Biochemist: How does this nanobody sit on its target, a DNA-binding protein from Sulfolobales?

Target: MSKDEKEEEKKVDVKSLVNIIPPASSLKKSKAPPKEKRVKMKKRPDVDQGIILISSKLATELGISDEAEVSVKGKRAKFKVIIQDGLPDTEIYGNDADMIKLGLEDNSTVSVRASK

Starting nanobody: EVQLVESGGGVVQPGGSLRLSCAASGFTFSSYTMYWYRQAAGIERELIASISSRGSTKYVDSVKGRFTISRDNSENTMYLQMNSLRAEDTGLYYCAKLFIRNSDLPLPRPGYLYWGQGTLVTVSS

Folding the sequences together gives this model.
């Protein structure tokens, strides 16, 4: 068995809380596919194109630090991420123009995951 | 496309003055908080001054009283007037803009900023 399988005891006991070495690149060492979550995507016209806002809880849950992929009905796009406290973990926020390119109306359901 | 073009860097003696410019295009300049950062050799980029969309200014202690940030929204240009320059002011000076308009983040993470290429300031005796 490869070490890529999720062993609960080892994950809790070994390094989850003393993770002092792998800052931004630790997500790329995971062999498991990135976790996905279905969320509502809402319009934020004050956010630049190519950017999404997400909560810190959602970012931690999905292993997102700098970049995320948003997908819907066979369309996908990569976004730079701004992590903001106080946002719901069931929503992400993006520019109107980006949502139009994905064929989305306000409050549409999308899948979000960490970018490879 | 967003562009930030810094200019005005050069070589100057201690005690001298320089005025840096950041010409902006590709976005509604007046709606964004703008920042000056600097990077000395071997050090991470450090925020030195910010100016909000409403014109409110902030400075780190090491430059207060010597540096003045300003903006001219009609010319889409931000400035940094640097007086009483010291050797420790040597570095690459970057203009940066926040990715969210009408927002004031006094200490943004570097990943929240669009960056210019920088202009070099050398203060040598």
């Amino acid at each position: 068995m490869s070490k890529d399988e999720k062993e609960e005891e080892k994950k809790v006991d070994v390094k989850s809380l003393v993770n002092i070495i792998p800052p931004a690149s630790s997500l790329k060492k995971s062999k498991a596919p990135p976790k996905e979550k279905r969320v509502k995507m809402k319009k934020r016209p004050d956010v630049d194109q190519g950017i999404i806002l997400i909560s810190s809880k959602l970012a931690t849950e999905l292993g997102i630090s700098d970049e995320a992929e948003v997908s819907v009905k066979g369309k996908r796009a990569k976004f730079k991420v701004i992590i903001q406290d106080g946002l719901p973990d069931t929503e992400i926020y993006g520019n109107d123009a980006d949502m139009i390119k994905l064929g989305l109306e306000d409050n549409s359901t999308v899948s979000v995951r960490a970018s490879k | 496309e967003v562009q930030l073009v810094e200019s005005g860097g050069g070589v100057v003696q201690p005690g001298g003055s320089l005025r840096l410019s950041c010409a902006a295009s590709g976005f509604t300049f007046s709606s964004y908080t703008m920042y000056w950062y600097r990077q000395a050799a071997g050090i991470e980029r450090e925020l030195i001054a910010s100016i909000s969309s409403r014109g409110s200014t902030k400075y780190v202690d090491s430059v207060k009283g010597r540096f003045t940030i300003s903006r001219d929204n009609s010319e889409n240009t931000m400035y940094l007037q640097m007086n009483s320059l010291r050797a420790e002011d040597t570095g690459l000076y970057y203009c940066a803009k926040l990715f969210i308009r009408n927002s004031d983040l006094p200490l943004p993470r570097p990943g929240y900023l669009y960056w210019g290429q920088g202009t070099l300031v050398t203060v040598s005796s």

Structural biologist: All structures and outcomes here are computed, not measured. Numbering runs sequentially along each chain rather than by an antibody scheme.

The nanobody mainly uses CDR3. Its F99 and R101 pair backbone to backbone with D48 and D46 in a target loop, while its K97 forms a salt bridge with D48 and Y32, from CDR1, hydrogen-bonds to that same aspartate. Binder F99, I100 and Y112 gather around I82 on a target strand.

Biochemist: Binder S103, in CDR3, has no lasting contact with the target. What does S103Q do?

Structural biologist: It comes out about level in silico, so the starting sequence remains the working design. The mutant cannot be placed reliably, which leaves the glutamine's contacts unknown.

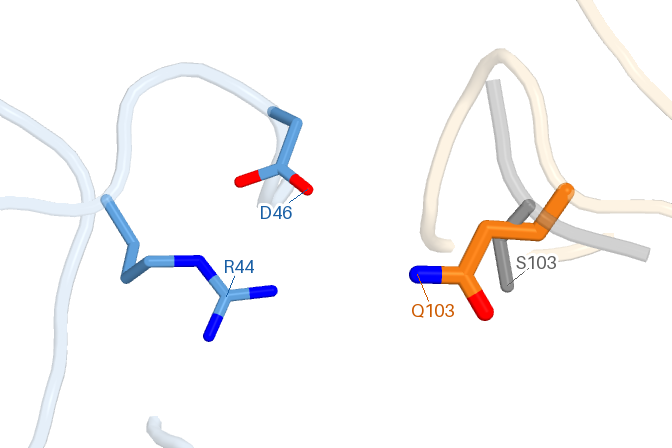
S103Q near target R44 and D46, with the old side chain gray, the new one orange and target residues blue. Throughout, dashed lines are the polar contacts of just the one model drawn; a bond that most other predictions lack is treated as absent in the text.

Biochemist: What about F99G with G111S, both in CDR3? F99 lies against target D48, I51, K80 and I82, while G111 only grazes K80.

Structural biologist: The pair gives a predicted gain and becomes the working design. The nanobody shifts, with G99 keeping the backbone bond to D48 and S111 hydrogen-bonding to target D66. Binder L113 gains a backbone hydrogen bond to target K80, and binder Y114 bonds to the backbone of target Q49 and rests on I51. Removing the ring may let the loop resettle, and the serine adds a polar contact, but neither replacement can take sole credit.

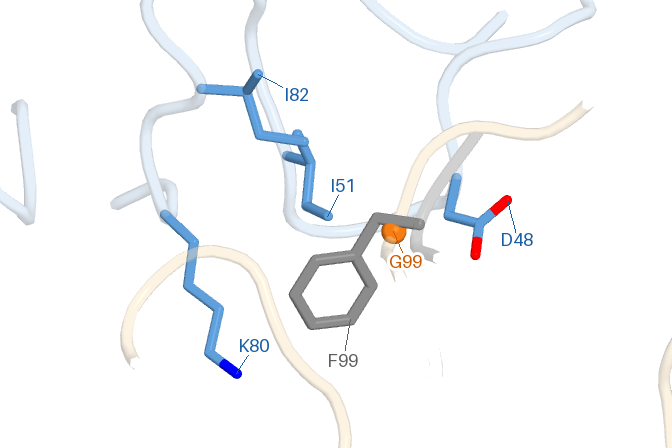
F99G beside target D48, I51, K80 and I82.

Biochemist: Suppose Y32I comes with I100L. Y32 bonds to target D48, and I100 now nestles among target D46, V47, L53 and I82.

Structural biologist: That brings a large predicted loss, and no dependable pose emerges. Isoleucine lacks tyrosine's hydroxyl, and leucine's different branching may fit the hydrophobic patch poorly. Either or both could be responsible.

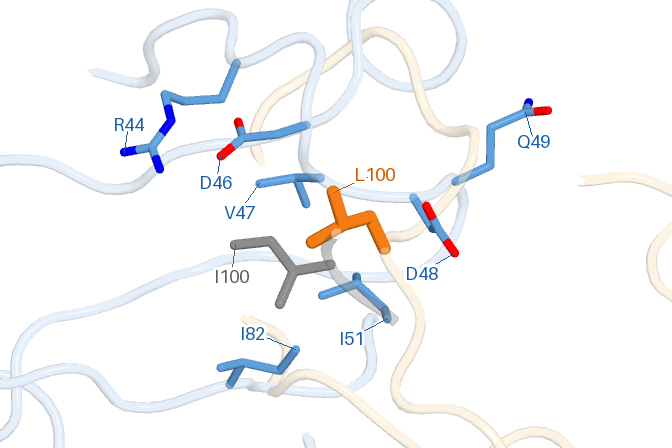
I100L laid onto the earlier pose, near target D46, V47, I51 and I82.

Biochemist: And Y32N alone, at that same contact with target D48?

Structural biologist: It is predicted to destabilize the complex severely, so Y32 stays. The mutant's placement is uncertain. Asparagine can donate a hydrogen bond, but it probably lacks the reach and packing surface that tyrosine offers the aspartate.

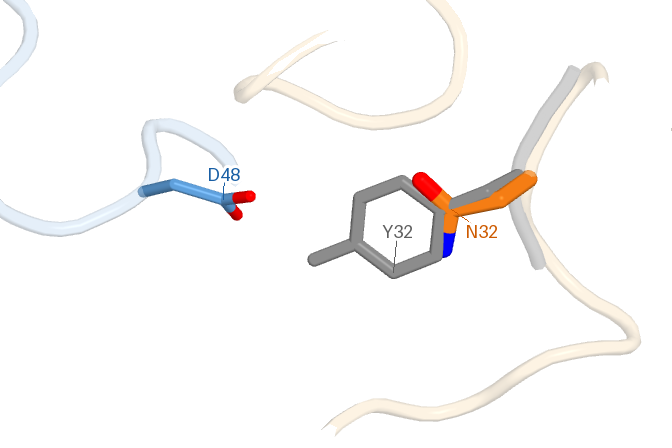
Y32N laid onto the earlier pose, beside target D48.

Biochemist: In CDR3, R101 lies along target D46, and Y114 meets target Q49 and I51. How does R101Y with Y114E fare?

Structural biologist: It underperforms badly in silico, with no trustworthy geometry to inspect. Removing a positive charge and adding a negative one may be unfavorable near the acidic D46 and D48, though the two effects cannot be separated.

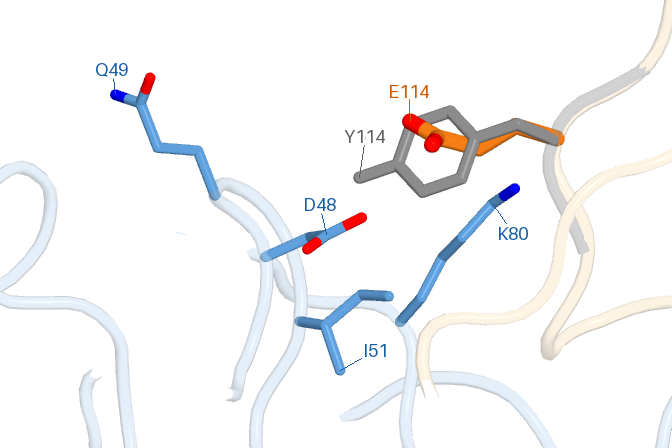
Y114E laid onto the earlier pose, near target D48, Q49, I51 and K80.

Biochemist: Binder Y112 covers V81 and I82 on the target strand and bonds to the backbone of I83. What happens with Y112H?

Structural biologist: The result is a predicted loss. Histidine hydrogen-bonds to the backbones of V81 and I83 and still touches I82, but the packing against V81 goes, as does the bond from binder Y114 to target Q49. The larger, less polar ring seems to suit this strand better than an extra hydrogen bond does.

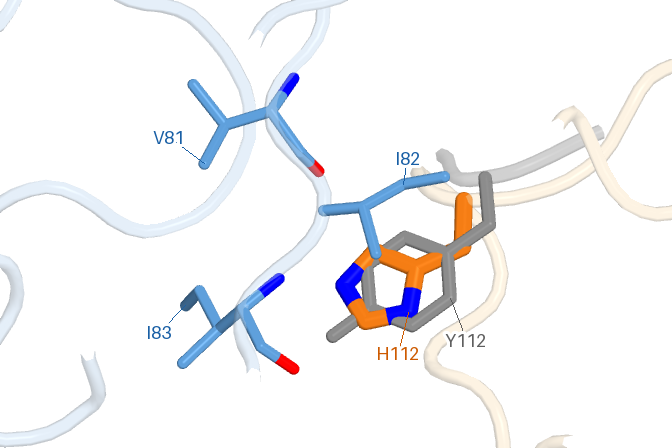
Y112H against target V81, I82 and I83.

Biochemist: How about G99Y with S111D? G99 has its backbone bond to target D48, and S111 bonds to target D66.

Structural biologist: A large loss is predicted, and neither replacement is kept. Without a reliable pose I can only suggest causes: aspartate may repel D66, and tyrosine returns a bulky ring to position 99.

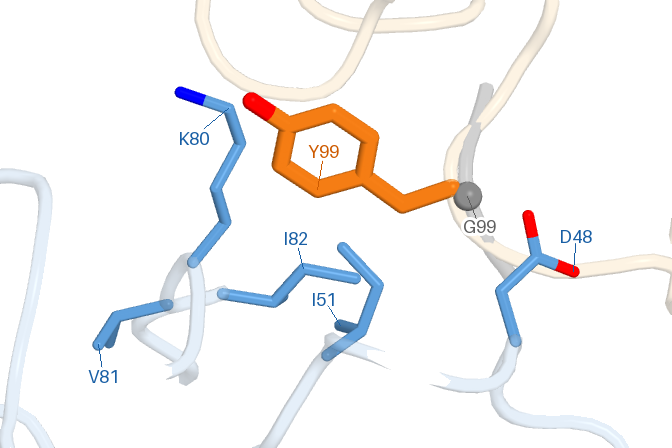
G99Y near target D48, I51, K80, V81 and I82.

Biochemist: R109, also in CDR3, only brushes target S65 and I83. What does R109H change?

Structural biologist: This mutant underperforms the working design in silico. Histidine finds no persistent partner, and binder S111 loses its bond to target D66. Arginine's length or charge may help hold this stretch near that aspartate.

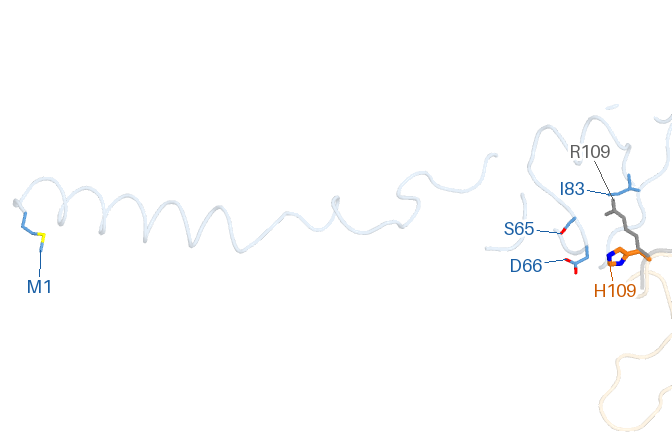
R109H with target M1, S65, D66 and I83.

Biochemist: Binder G99 meets target D48 through its backbone alone. What comes of G99R?

Structural biologist: The prediction is essentially unchanged, so glycine stays in the working design. Arginine keeps the backbone bond and leans on target D48 and I51, while binder L113 loses its bond to K80 and Y114 lets go of Q49 and I51. Those changes may roughly cancel.

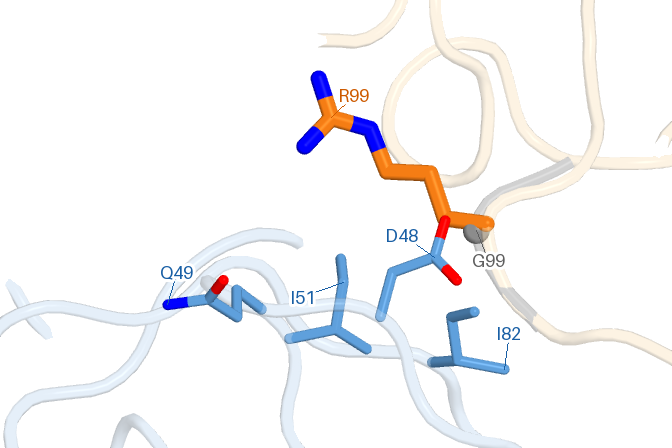
G99R beside target D48, Q49, I51 and I82.

Biochemist: And G99Q, from the same glycine?

Structural biologist: It is predicted to stabilize the complex and is carried forward. Glutamine keeps the backbone bond, lies against target D48 and I51, and gives up the same binder L113 and Y114 contacts as arginine. The contacts therefore don't explain its advantage, though a shorter, neutral side chain may be easier to accommodate.

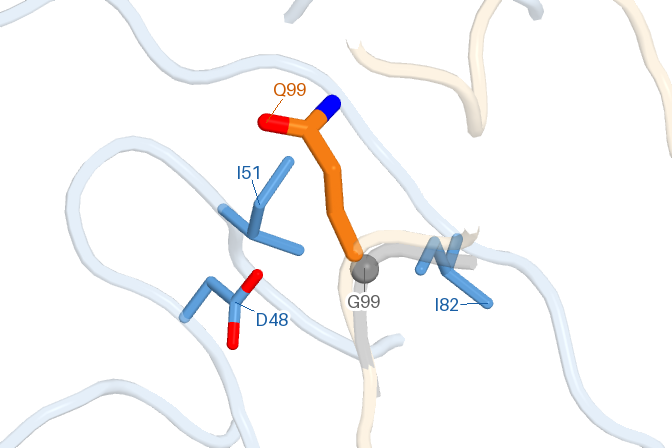
G99Q beside target D48, I51 and I82.

Biochemist: Binder Y112 still spans target V81, I82 and the I83 backbone. How does Y112S compare?

Structural biologist: It falls far behind in silico, and its pose is unresolved. Serine keeps a hydroxyl but has neither the ring nor its reach. Together with the histidine result, this suggests that the strand favors a broad aromatic surface.

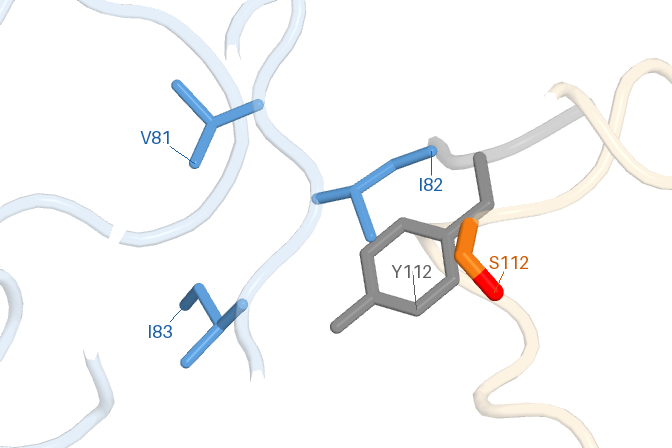
Y112S near target V81, I82 and I83.

Biochemist: In this working design, R109 hydrogen-bonds to the backbone of target S65. What about R109E?

Structural biologist: The predicted loss is large. Glutamate makes no sustained contact, and the bond between binder S111 and target D66 disappears again. Both replacements at 109 fit the idea that a long, positive side chain helps near D66, where glutamate could add repulsion.

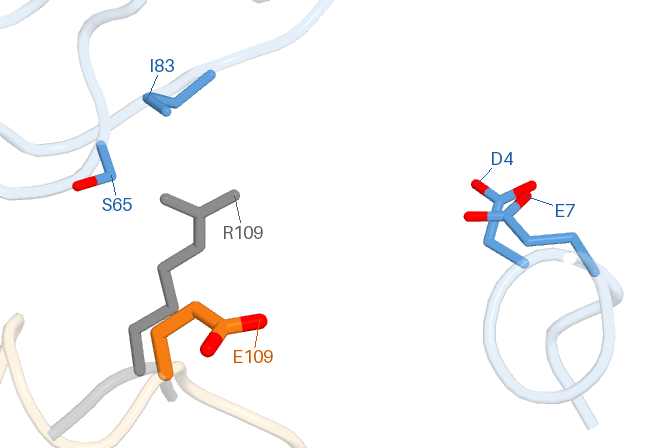
R109E with target D4, E7, S65 and I83.

Biochemist: Binder S103 still has no regular partner on the target. What does S103Q do in this background?

Structural biologist: Here it yields a predicted gain and joins the working design. Glutamine hydrogen-bonds to target Q84, presumably across a gap too wide for serine. The same replacement makes no clear difference in the starting design, so the changes at 99 and 111 may position the loop to use it.

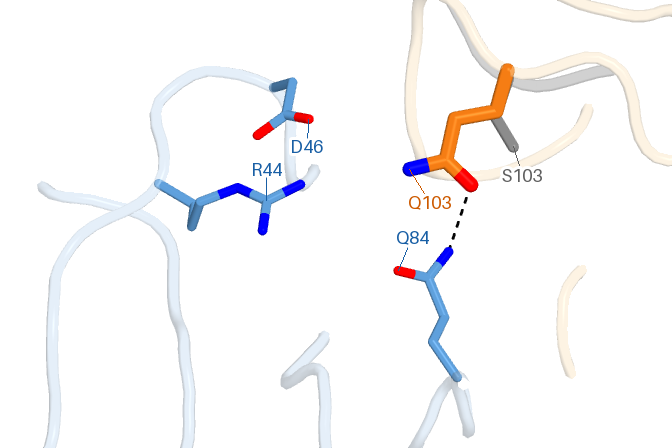
S103Q with target R44, D46 and Q84.

Biochemist: Binder I100 sits among target D46, V47, L53 and I82. What is the effect of I100Y?

Structural biologist: It is predicted to destabilize the complex greatly, so isoleucine is retained. No convincing pose results, but tyrosine is plausibly too large for a site that accommodates a compact, branched side chain.

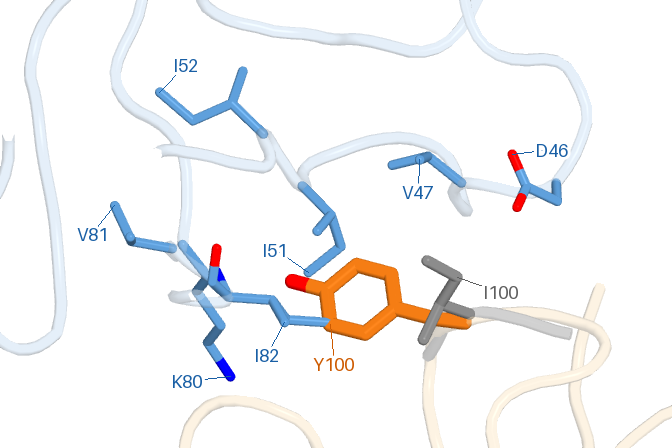
I100Y laid onto the earlier pose, near target D46, V47, I51 and I82.

Biochemist: And Q99Y, where the glutamine rests on target D48 and I51?

Structural biologist: That mutant underperforms by a wide margin in silico. Tyrosine keeps those contacts and the backbone bond, and also reaches target K80, but the nanobody shifts and its I100 loses touch with target V47. The ring may gain its own contact at the expense of its neighbor's fit.

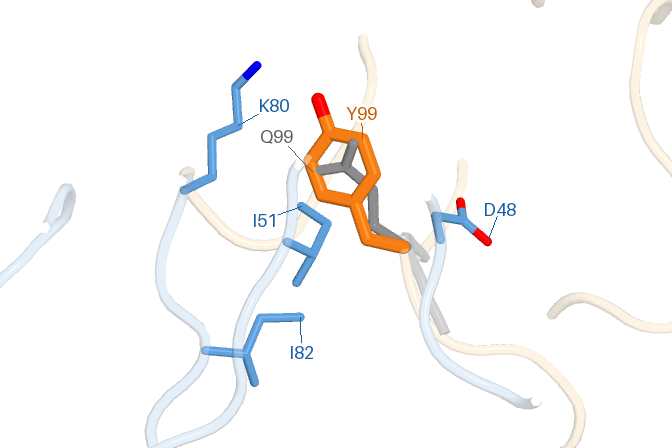
Q99Y with the old binder laid onto the new pose, near target D48, I51, K80 and I82.

Biochemist: Which design comes out best overall?

Structural biologist: The one carrying F99Q, S103Q and G111S relative to the start. It far outperforms the starting nanobody in silico, and its interface is predicted with confidence.

Final nanobody: EVQLVESGGGVVQPGGSLRLSCAASGFTFSSYTMYWYRQAAGIERELIASISSRGSTKYVDSVKGRFTISRDNSENTMYLQMNSLRAEDTGLYYCAKLQIRNQDLPLPRPSYLYWGQGTLVTVSS

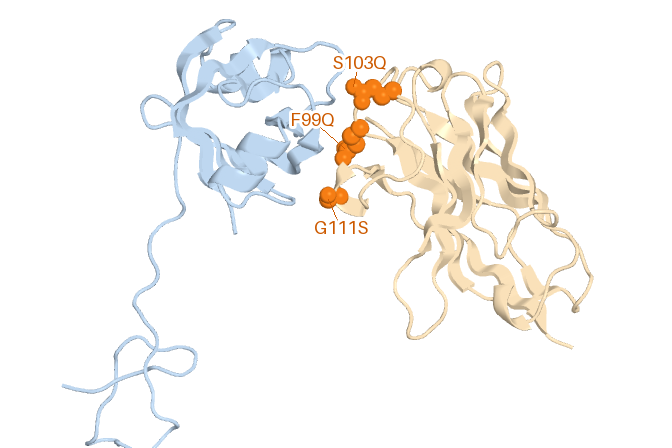
The whole final complex, with the target pale blue, the binder pale orange and side chains that differ from the start as orange spheres.

Biochemist: What does this target want from a binder?

Structural biologist: The predictions favor a CDR3 whose backbone, at 99 and 101, pairs with target D48 and D46, with binder Y32 and K97 also engaging D48. They favor a compact isoleucine at 100 against target V47, L53 and I82, and a tyrosine at 112 across target V81 to I83.

Around that core, the preferred side chains are polar. Glutamine does best of those tried at 99, glutamine at 103 reaches target Q84, and serine at 111 bonds to target D66, apparently supported by arginine at 109.

The predictions disfavor tyrosine at 99 or 100 and smaller residues at 32 or 112. Acidic replacements also look risky facing this aspartate-rich surface, although only R109E is tested alone. An added contact seems worthwhile mainly when it leaves the core packing intact.